Mutating a minibinder against prophage Lp4 protein 7

Our target is prophage Lp4 protein 7, a DNA replication protein from Ligilactobacillus, possibly just one domain of it: MTTKNTALELAKHNFKVFPLVPNTKRPIKDQSYLTASNNPQKVAKWFVDLPHANLGLELASKSLLVVDIDNHNSASIRDTMQKMADQGCTLPTNTYIEQTPSGGLHFFYTGIAKKKRVTNFIPNVDLLADFTVIAPSVINGDAYRSINDQYNYSNIIKAPKWLLDVLNDTPKQNYSSDHLTPQTGKKWTGRRLDEIVAGVDSGGRNTWLTRQVGWLISTGAELETVYTITQQINRDYISPPLPDNEVNTIFKNIVRKEATKYEQHSR

Our starting binder has 84 residues: MSEALKRRIVRVARSFAGMLPDDLIEALNESVKRNIREAGEDLSDYSIIIFKEKADGSAFAQVQISANNNIVLEFDVPYSEEER

Computed backbone of the complex, before any changes:
């Protein structure tokens, strides 16, 4: 669906939208979420004047909230989601969710907020109640796009209590009452260990092991230690194990790659 | 979700390894839903998210399947950024 057609469909359902400079997240001159409109004639005119305009969505008028998980500094989205769960800040996935061009995720929920947004709630997580860029906006050839086709703007679920509490300055309480039971408190590193033990048994063994070795090196362990663990992972959790020469090649390539990115570390 | 179904979902999903990212995401969505339906399960009991991720030197599609707001299956499938 084109950006123009998306904007018109949203306007038809009383969502307020505003145009952004093509290939960017910046509003065009004199436009912002404060001038967002659901008037079809105004919306159509923006795309006559600027056919490749990107699309912003004003959130408050439809009681929408967005949890924005980004991947700046090569942060893993999965690991950030686990960090949220570890703090009791659940992110139900049975709702409308978009992936951004940079690889981040936008979780959509319904709720009323006193605050317009909270930036850096934890590293790589912002909480938005004012506006966001939406699909099918494009930056450098990559689009915002829905990642859960079971959901759309008509079946966005109610925000979890922690999100409402934070955006309304409510004292921290009872995050587990009517929502997801808190996870085991397992850290993102614990999930990685679980993934390793779960193993791999088909055509992705090389790529899978490469990923695990890269993570192990990032922990700061001595390379000899990582190599020993890598050999054990191959033996115990890869079915069938990779040949020794292939494991050695994987390890050497990752060490070479990390050496070009290696920062000074005292130890 | 039974362990047999989990293994089937992962095995079939990984047969798409190396596709271009948009094609992989579409194939994974279709495959996961089909396997769940063919096992006699109700798709509405699950939420399925599939997204691209680059981490630890790898490019992959991350698949998460949740039931009752708990992750019941999580795995990844590598993708190619170039046509083959």
């Amino acid at each position: 669906m084109t950006t123009k057609n998306t904007a018109l469909e949203l306007a038809k359902h009383n969502f307020k939208v505003f145009p952004l400079v093509p290939n960017t997240k910046r509003p065009i001159k004199d436009q912002s979420y404060l001038t967002a409109s659901n008037n079809p004639q105004k919306v159509a005119k923006w795309f006559v004047d600027l056919p490749h305009a990107n699309l912003g969505l004003e959130l408050a008028s439809k009681s929408l909230l967005v949890v924005d998980i980004d991947n700046h500094n090569s942060a893993s989205i999965r690991d950030t989601m686990q960090k949220m769960a570890d703090q009791g800040c659940t992110l139900p996935t049975n709702t409308y969710i978009e992936q951004t061009p940079s690889g981040g995720l936008h979780f959509f929920y319904t709720g009323i907020a006193k605050k317009k947004r909270v930036t850096n709630f934890i590293p790589n997580v912002d909480l938005l109640a004012d506006f966001t860029v939406i699909a099918p906006s494009v930056i450098n050839g990559d689009a915002y796009r829905s990642i859960n086709d079971q959901y759309n703007y008509s079946n966005i679920i109610k925000a979890p209590k922690w999100l409402l509490d934070v955006l309304n300055d409510t004292p921290k309480q009872n995050y587990s009452s009517d929502h997801l039971t808190p996870q085991t408190g397992k850290k993102w590193t614990g999930r990685r260990l679980d993934e390793i033990v779960a193993g791999v048994d088909s055509g992705g063994r090389n790529t899978w092991l490469t990923r695990q070795v890269g993570w192990l090196i990032s922990t700061g362990a001595e390379l000899e230690t990582v190599y020993t663990i890598t050999q054990q992972i191959n033996r115990d959790y890869i079915s069938p194990p990779l040949p020794d020469n292939e494991v050695n090649t994987i390890f050497k390539n990752i060490v070479r790659k990390e050496a070009t990115k290696y920062e000074q570390h005292s130890r | 979700m039974s362990e047999a179904l989990k293994r089937r979902i992962v095995r079939v999903a990984r047969s798409f390894a190396g596709m271009l990212p948009d094609d992989l995401i579409e194939a994974l969505n279709e495959s996961v839903k089909r396997n769940i339906r063919e096992a006699g399960e109700d798709l509405s009991d699950y939420s399925i998210i599939i997204f691209k991720e680059k981490a630890d030197g790898s490019a992959f599609a991350q698949v998460q399947i949740s039931a009752n707001n708990n992750i019941v299956l999580e795995f990844d499938v590598p993708y190619s950024e170039e046509e083959r």

The site on the target includes helical residues I77, R78, D79 and M81, strand residues Q99 and L105, and loops carrying S76, L91 to N94, I147 and N148. The binder approaches mainly with its first strand. Every structure and outcome here reflects a computer model's view of the interface, with nothing measured in the lab.

We begin with I50H and N68F together, and this mutant is predicted to perform far worse than the starting design, our current lead. I50, in the binder's first strand, only grazes the target's I147, and the binder's loop residue N68 has no stable contact. The mutant has no reliable pose, and we cannot separate the two mutations.

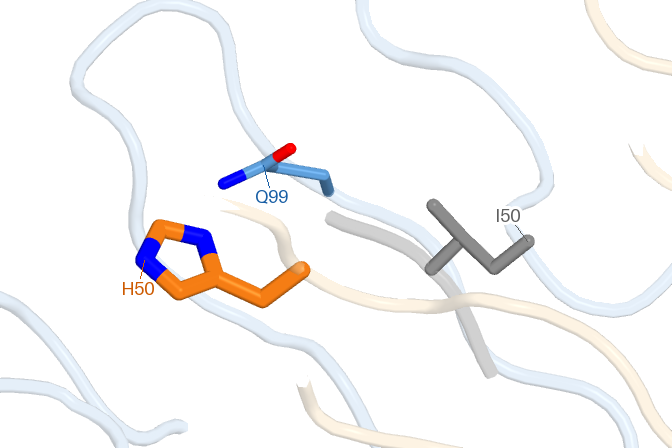
I50H overlaid on the earlier pose near target Q99, with the old side chain gray, the new one orange and target residues blue. Only one of the repeated predictions is pictured each time, with dashes for its possible hydrogen bonds; some don't hold up in repeat predictions, and the text doesn't count them.

With I48L, predicted binding deteriorates sharply. The binder's I48 hydrogen-bonds through its backbone to the target's Q150. Leucine could make that bond too, yet no clear pose emerges. Perhaps the first strand needs isoleucine's beta-branched shape here.

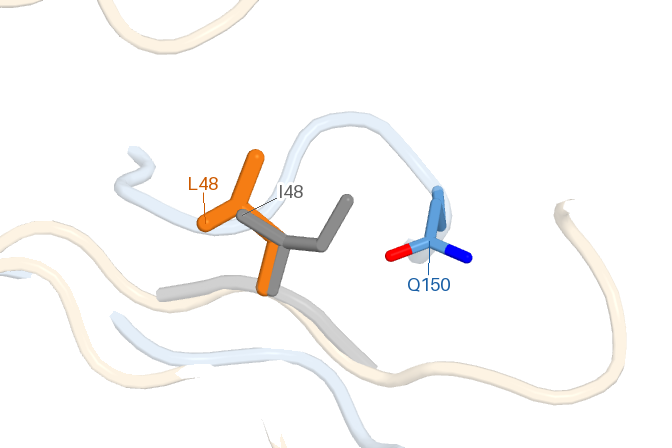
I48L overlaid on the earlier pose, with target Q150.

As a result of R14F and N68L, predicted affinity falls steeply. Neither R14, in the binder's first helix, nor N68 touches the target consistently, so lost contacts cannot explain why the pose becomes uncertain. Both mutations replace polar side chains with greasy ones, but neither is tested alone.

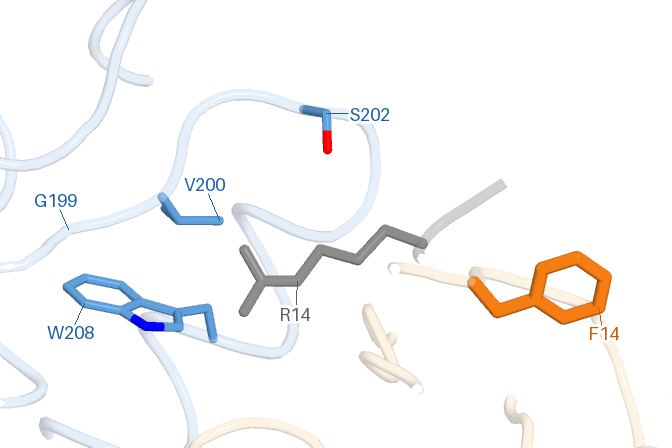
R14F overlaid on the earlier pose, with target G199, V200, S202 and W208.

Should we adopt E53R, we expect the target to be held far more weakly. E53, in the binder's first strand, packs against the target's S76 and I77, hydrogen-bonding to S76 and the backbone of I77. Arginine yields no dependable pose. Backbone amides at the start of a helix welcome a carboxylate, and a positive charge probably suits them poorly, especially beside the target's R78.

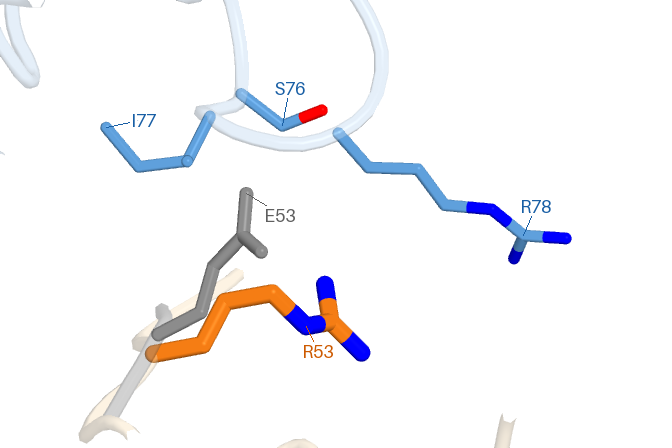
E53R with target S76, I77 and R78.

The N69S mutant is predicted to perform worse than the current lead. From a binder loop, N69 brushes the target's P92 and N94. Serine keeps no lasting contact and the pose shifts, suggesting that even this light touch helps seat the binder.

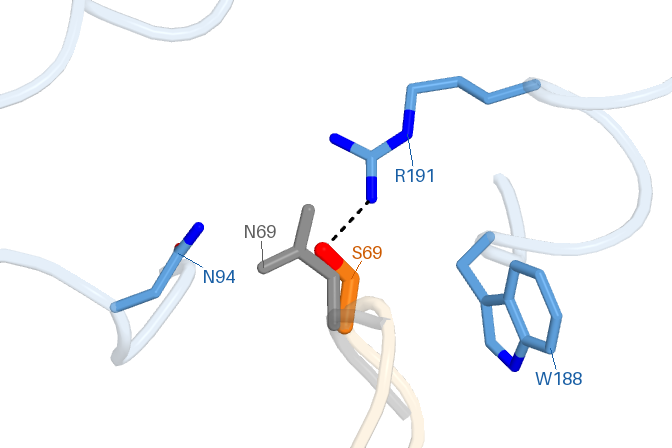
N69S with target N94, W188 and R191, the old binder overlaid on the new pose.

After N69W, modelled binding deteriorates greatly. Instead of brushing P92 and N94, the tryptophan packs against the target's I217, L223, V255, E258, A259 and Y262, in a different pose altogether. A large aromatic can find a greasy patch without making a better complex.

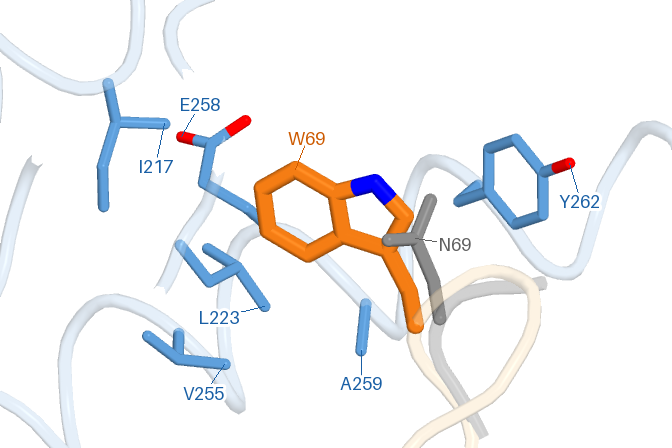
N69W with target I217, L223, V255, E258, A259 and Y262, the old binder overlaid on the new pose.

With K52D, computed affinity drops a long way. K52, in the binder's first strand, makes a backbone hydrogen bond to the target's Q99, and the mutant finds no convincing pose. Aspartate is a poor strand former and reverses the charge; either might be responsible.

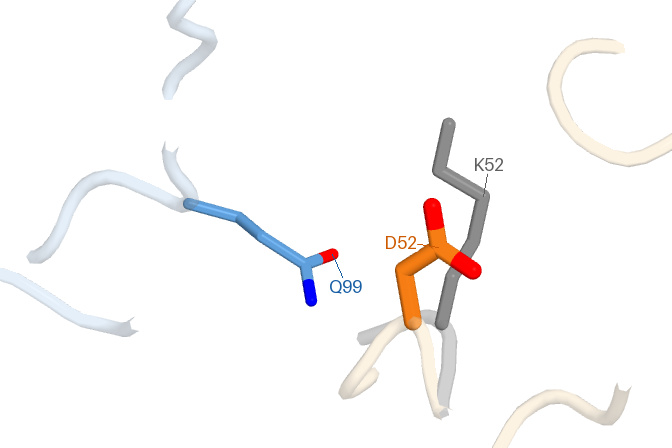
K52D overlaid on the earlier pose, with target Q99.

Take I50D, and the predicted hold on the target is much weaker. Again there is no trustworthy pose. Since the binder's I50 scarcely meets the target's I147, its hydrophobic side chain may matter more for supporting the binder's own sheet.

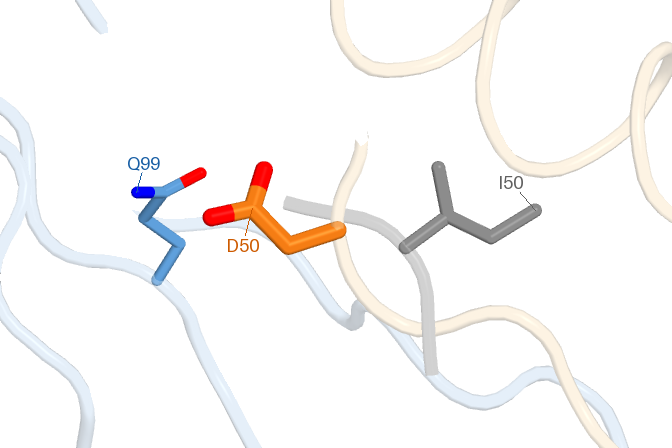
I50D overlaid on the earlier pose, with target Q99.

The K52T mutant is predicted to perform on par with the current lead. Threonine keeps the backbone bond to the target's Q99 and adds another hydrogen bond to it. Meanwhile, the target's R78 loses its packing and salt bridge with the binder's E74 but bonds to the binder's Q62. So a positive charge seems dispensable at 52, given a side chain comfortable in a strand. We keep the lysine.

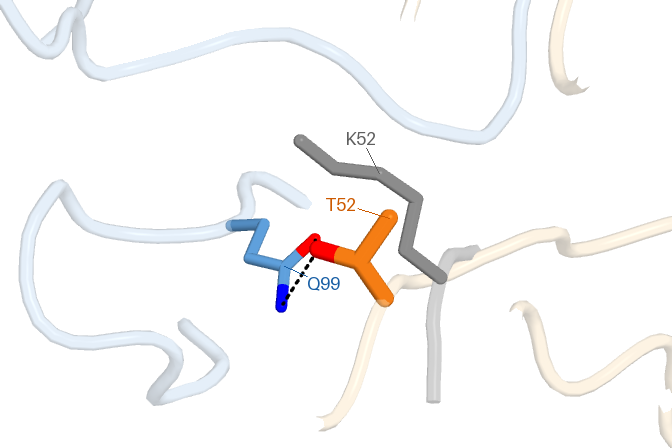
K52T with target Q99.

After E53D and F60Y together, predicted binding improves. The shorter D53 still packs on the target's S76 and I77. It gives up the hydrogen bond to S76 but now bonds to the backbone of both I77 and R78, much like a helix cap. In the binder's second strand, F60 lay against the target's R211, whereas Y60 just skims S76. The binder's E74 also stops packing on R78. Capping is a plausible explanation, though we cannot credit either mutation alone. Both go forward in the new current lead.

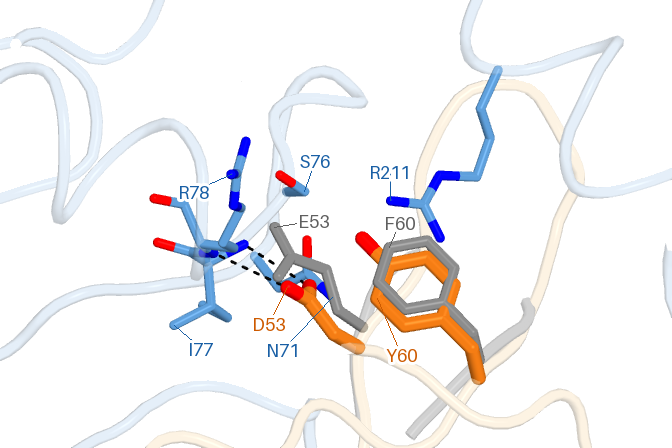
E53D and F60Y with target N71, S76, I77, R78 and R211.

As a result of I48K, predicted affinity plummets. In the current lead, the binder's I48 only lightly touches the target's I147, N148 and Q150, yet lysine leaves no well-defined pose. As with leucine, the lost beta branch may be the reason.

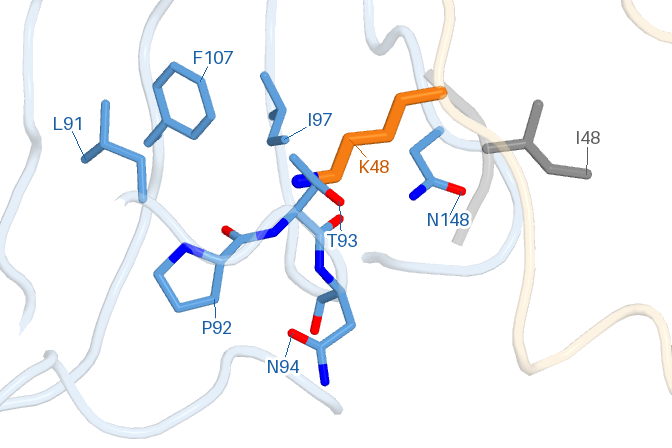
I48K overlaid on the earlier pose, with target L91, P92, T93, N94, I97, F107 and N148.

Should we adopt F51Y, we expect the target to be held about equally tightly. Both rings reach from the binder's first strand to the target's hydrophobic I77, L105 and I147. The hydroxyl appears to be tolerated without adding anything, so phenylalanine stays.

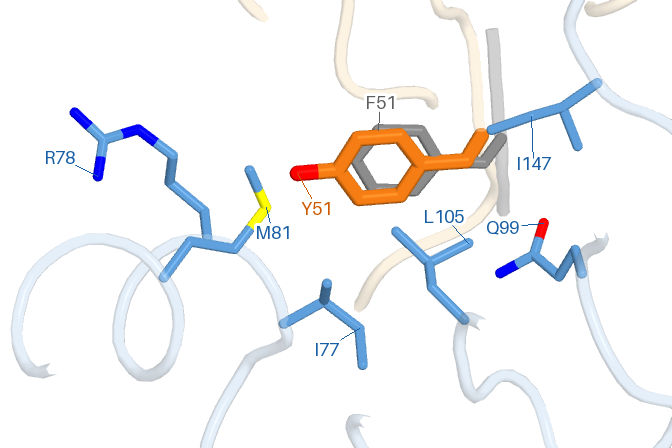
F51Y with target I77, R78, M81, Q99, L105 and I147.

The E74P mutant is predicted to perform worse than the current lead. E74, in the binder's third strand, forms a salt bridge with the target's R78; proline merely grazes the target's R191. The binder's D76 takes over that bridge, its Q62 trades packing on R78 for a hydrogen bond, and its I49 loses the target's I147. With the bridge replaced, the cost may come from proline distorting the strand.

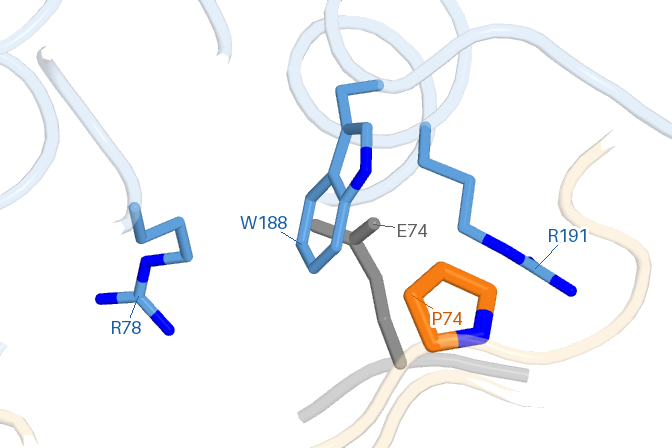
E74P with target R78, W188 and R191.

After D56K, modelled binding improves. In the current lead, the binder's loop residue D56 has no consistent partner. Lysine packs against the target's S76 and forms a salt bridge with D79, plausibly benefiting from the opposite charge. The pose shifts, and the binder's S47, I48 and D53 gain hydrogen bonds to the target's N94, N148 and S76, respectively. Some contacts go: binder K33 with target D149, binder F51 with target I147, and binder Q62's packing on target R78. We carry D56K forward.

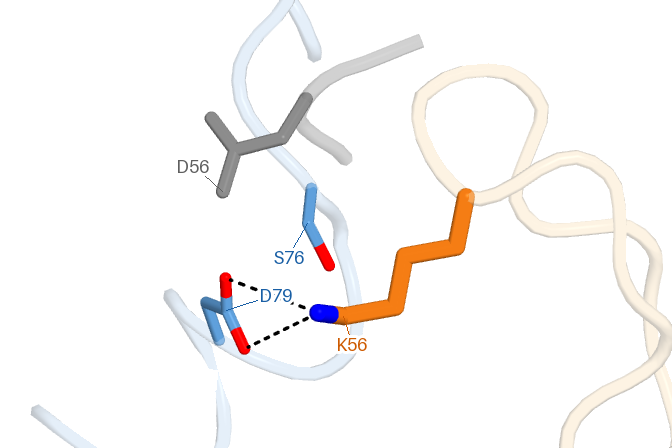
D56K with target S76 and D79, the old binder overlaid on the new pose.

Our best design therefore combines E53D, F60Y and D56K. Its modelled interface is confident, and it is predicted to bind far better than the starting design: MSEALKRRIVRVARSFAGMLPDDLIEALNESVKRNIREAGEDLSDYSIIIFKDKAKGSAYAQVQISANNNIVLEFDVPYSEEER

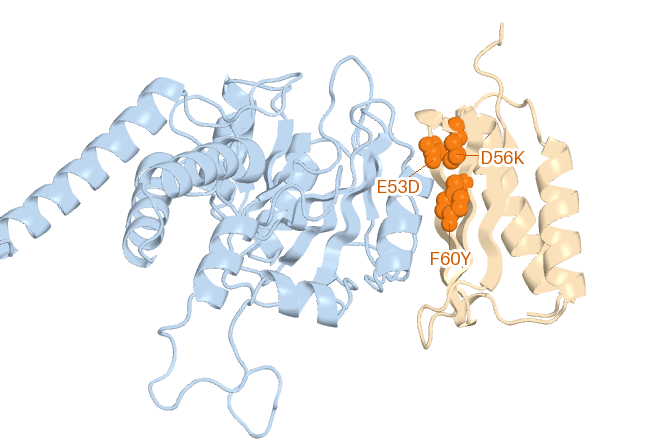
The final complex, with the target pale blue, the binder pale orange and side chains that differ from the start as orange spheres.

So what does this target want? The predictions favor a binder strand that offers backbone hydrogen bonds from 48 and 52 to the target's N148 and Q99, with I49 against the target's T93 and I147, and an aromatic at 51 against its I77, M81 and L105. Around the target's helix, they favor a carboxylate at binder position 53 for the backbone of I77 and R78, and lysine at 56 for D79. In the final model, the binder's Y60 and D76 also meet R78, while its polar S47, Q64 and N69 engage the target's L91 to N94 loop.

The predictions also favor keeping isoleucine at binder positions 48 and 50 and asparagine at 69, however modest their contacts look. They argue against aspartate at 50 or 52, arginine at 53, proline at 74, and the paired mutations that put a hydrophobic residue at 68.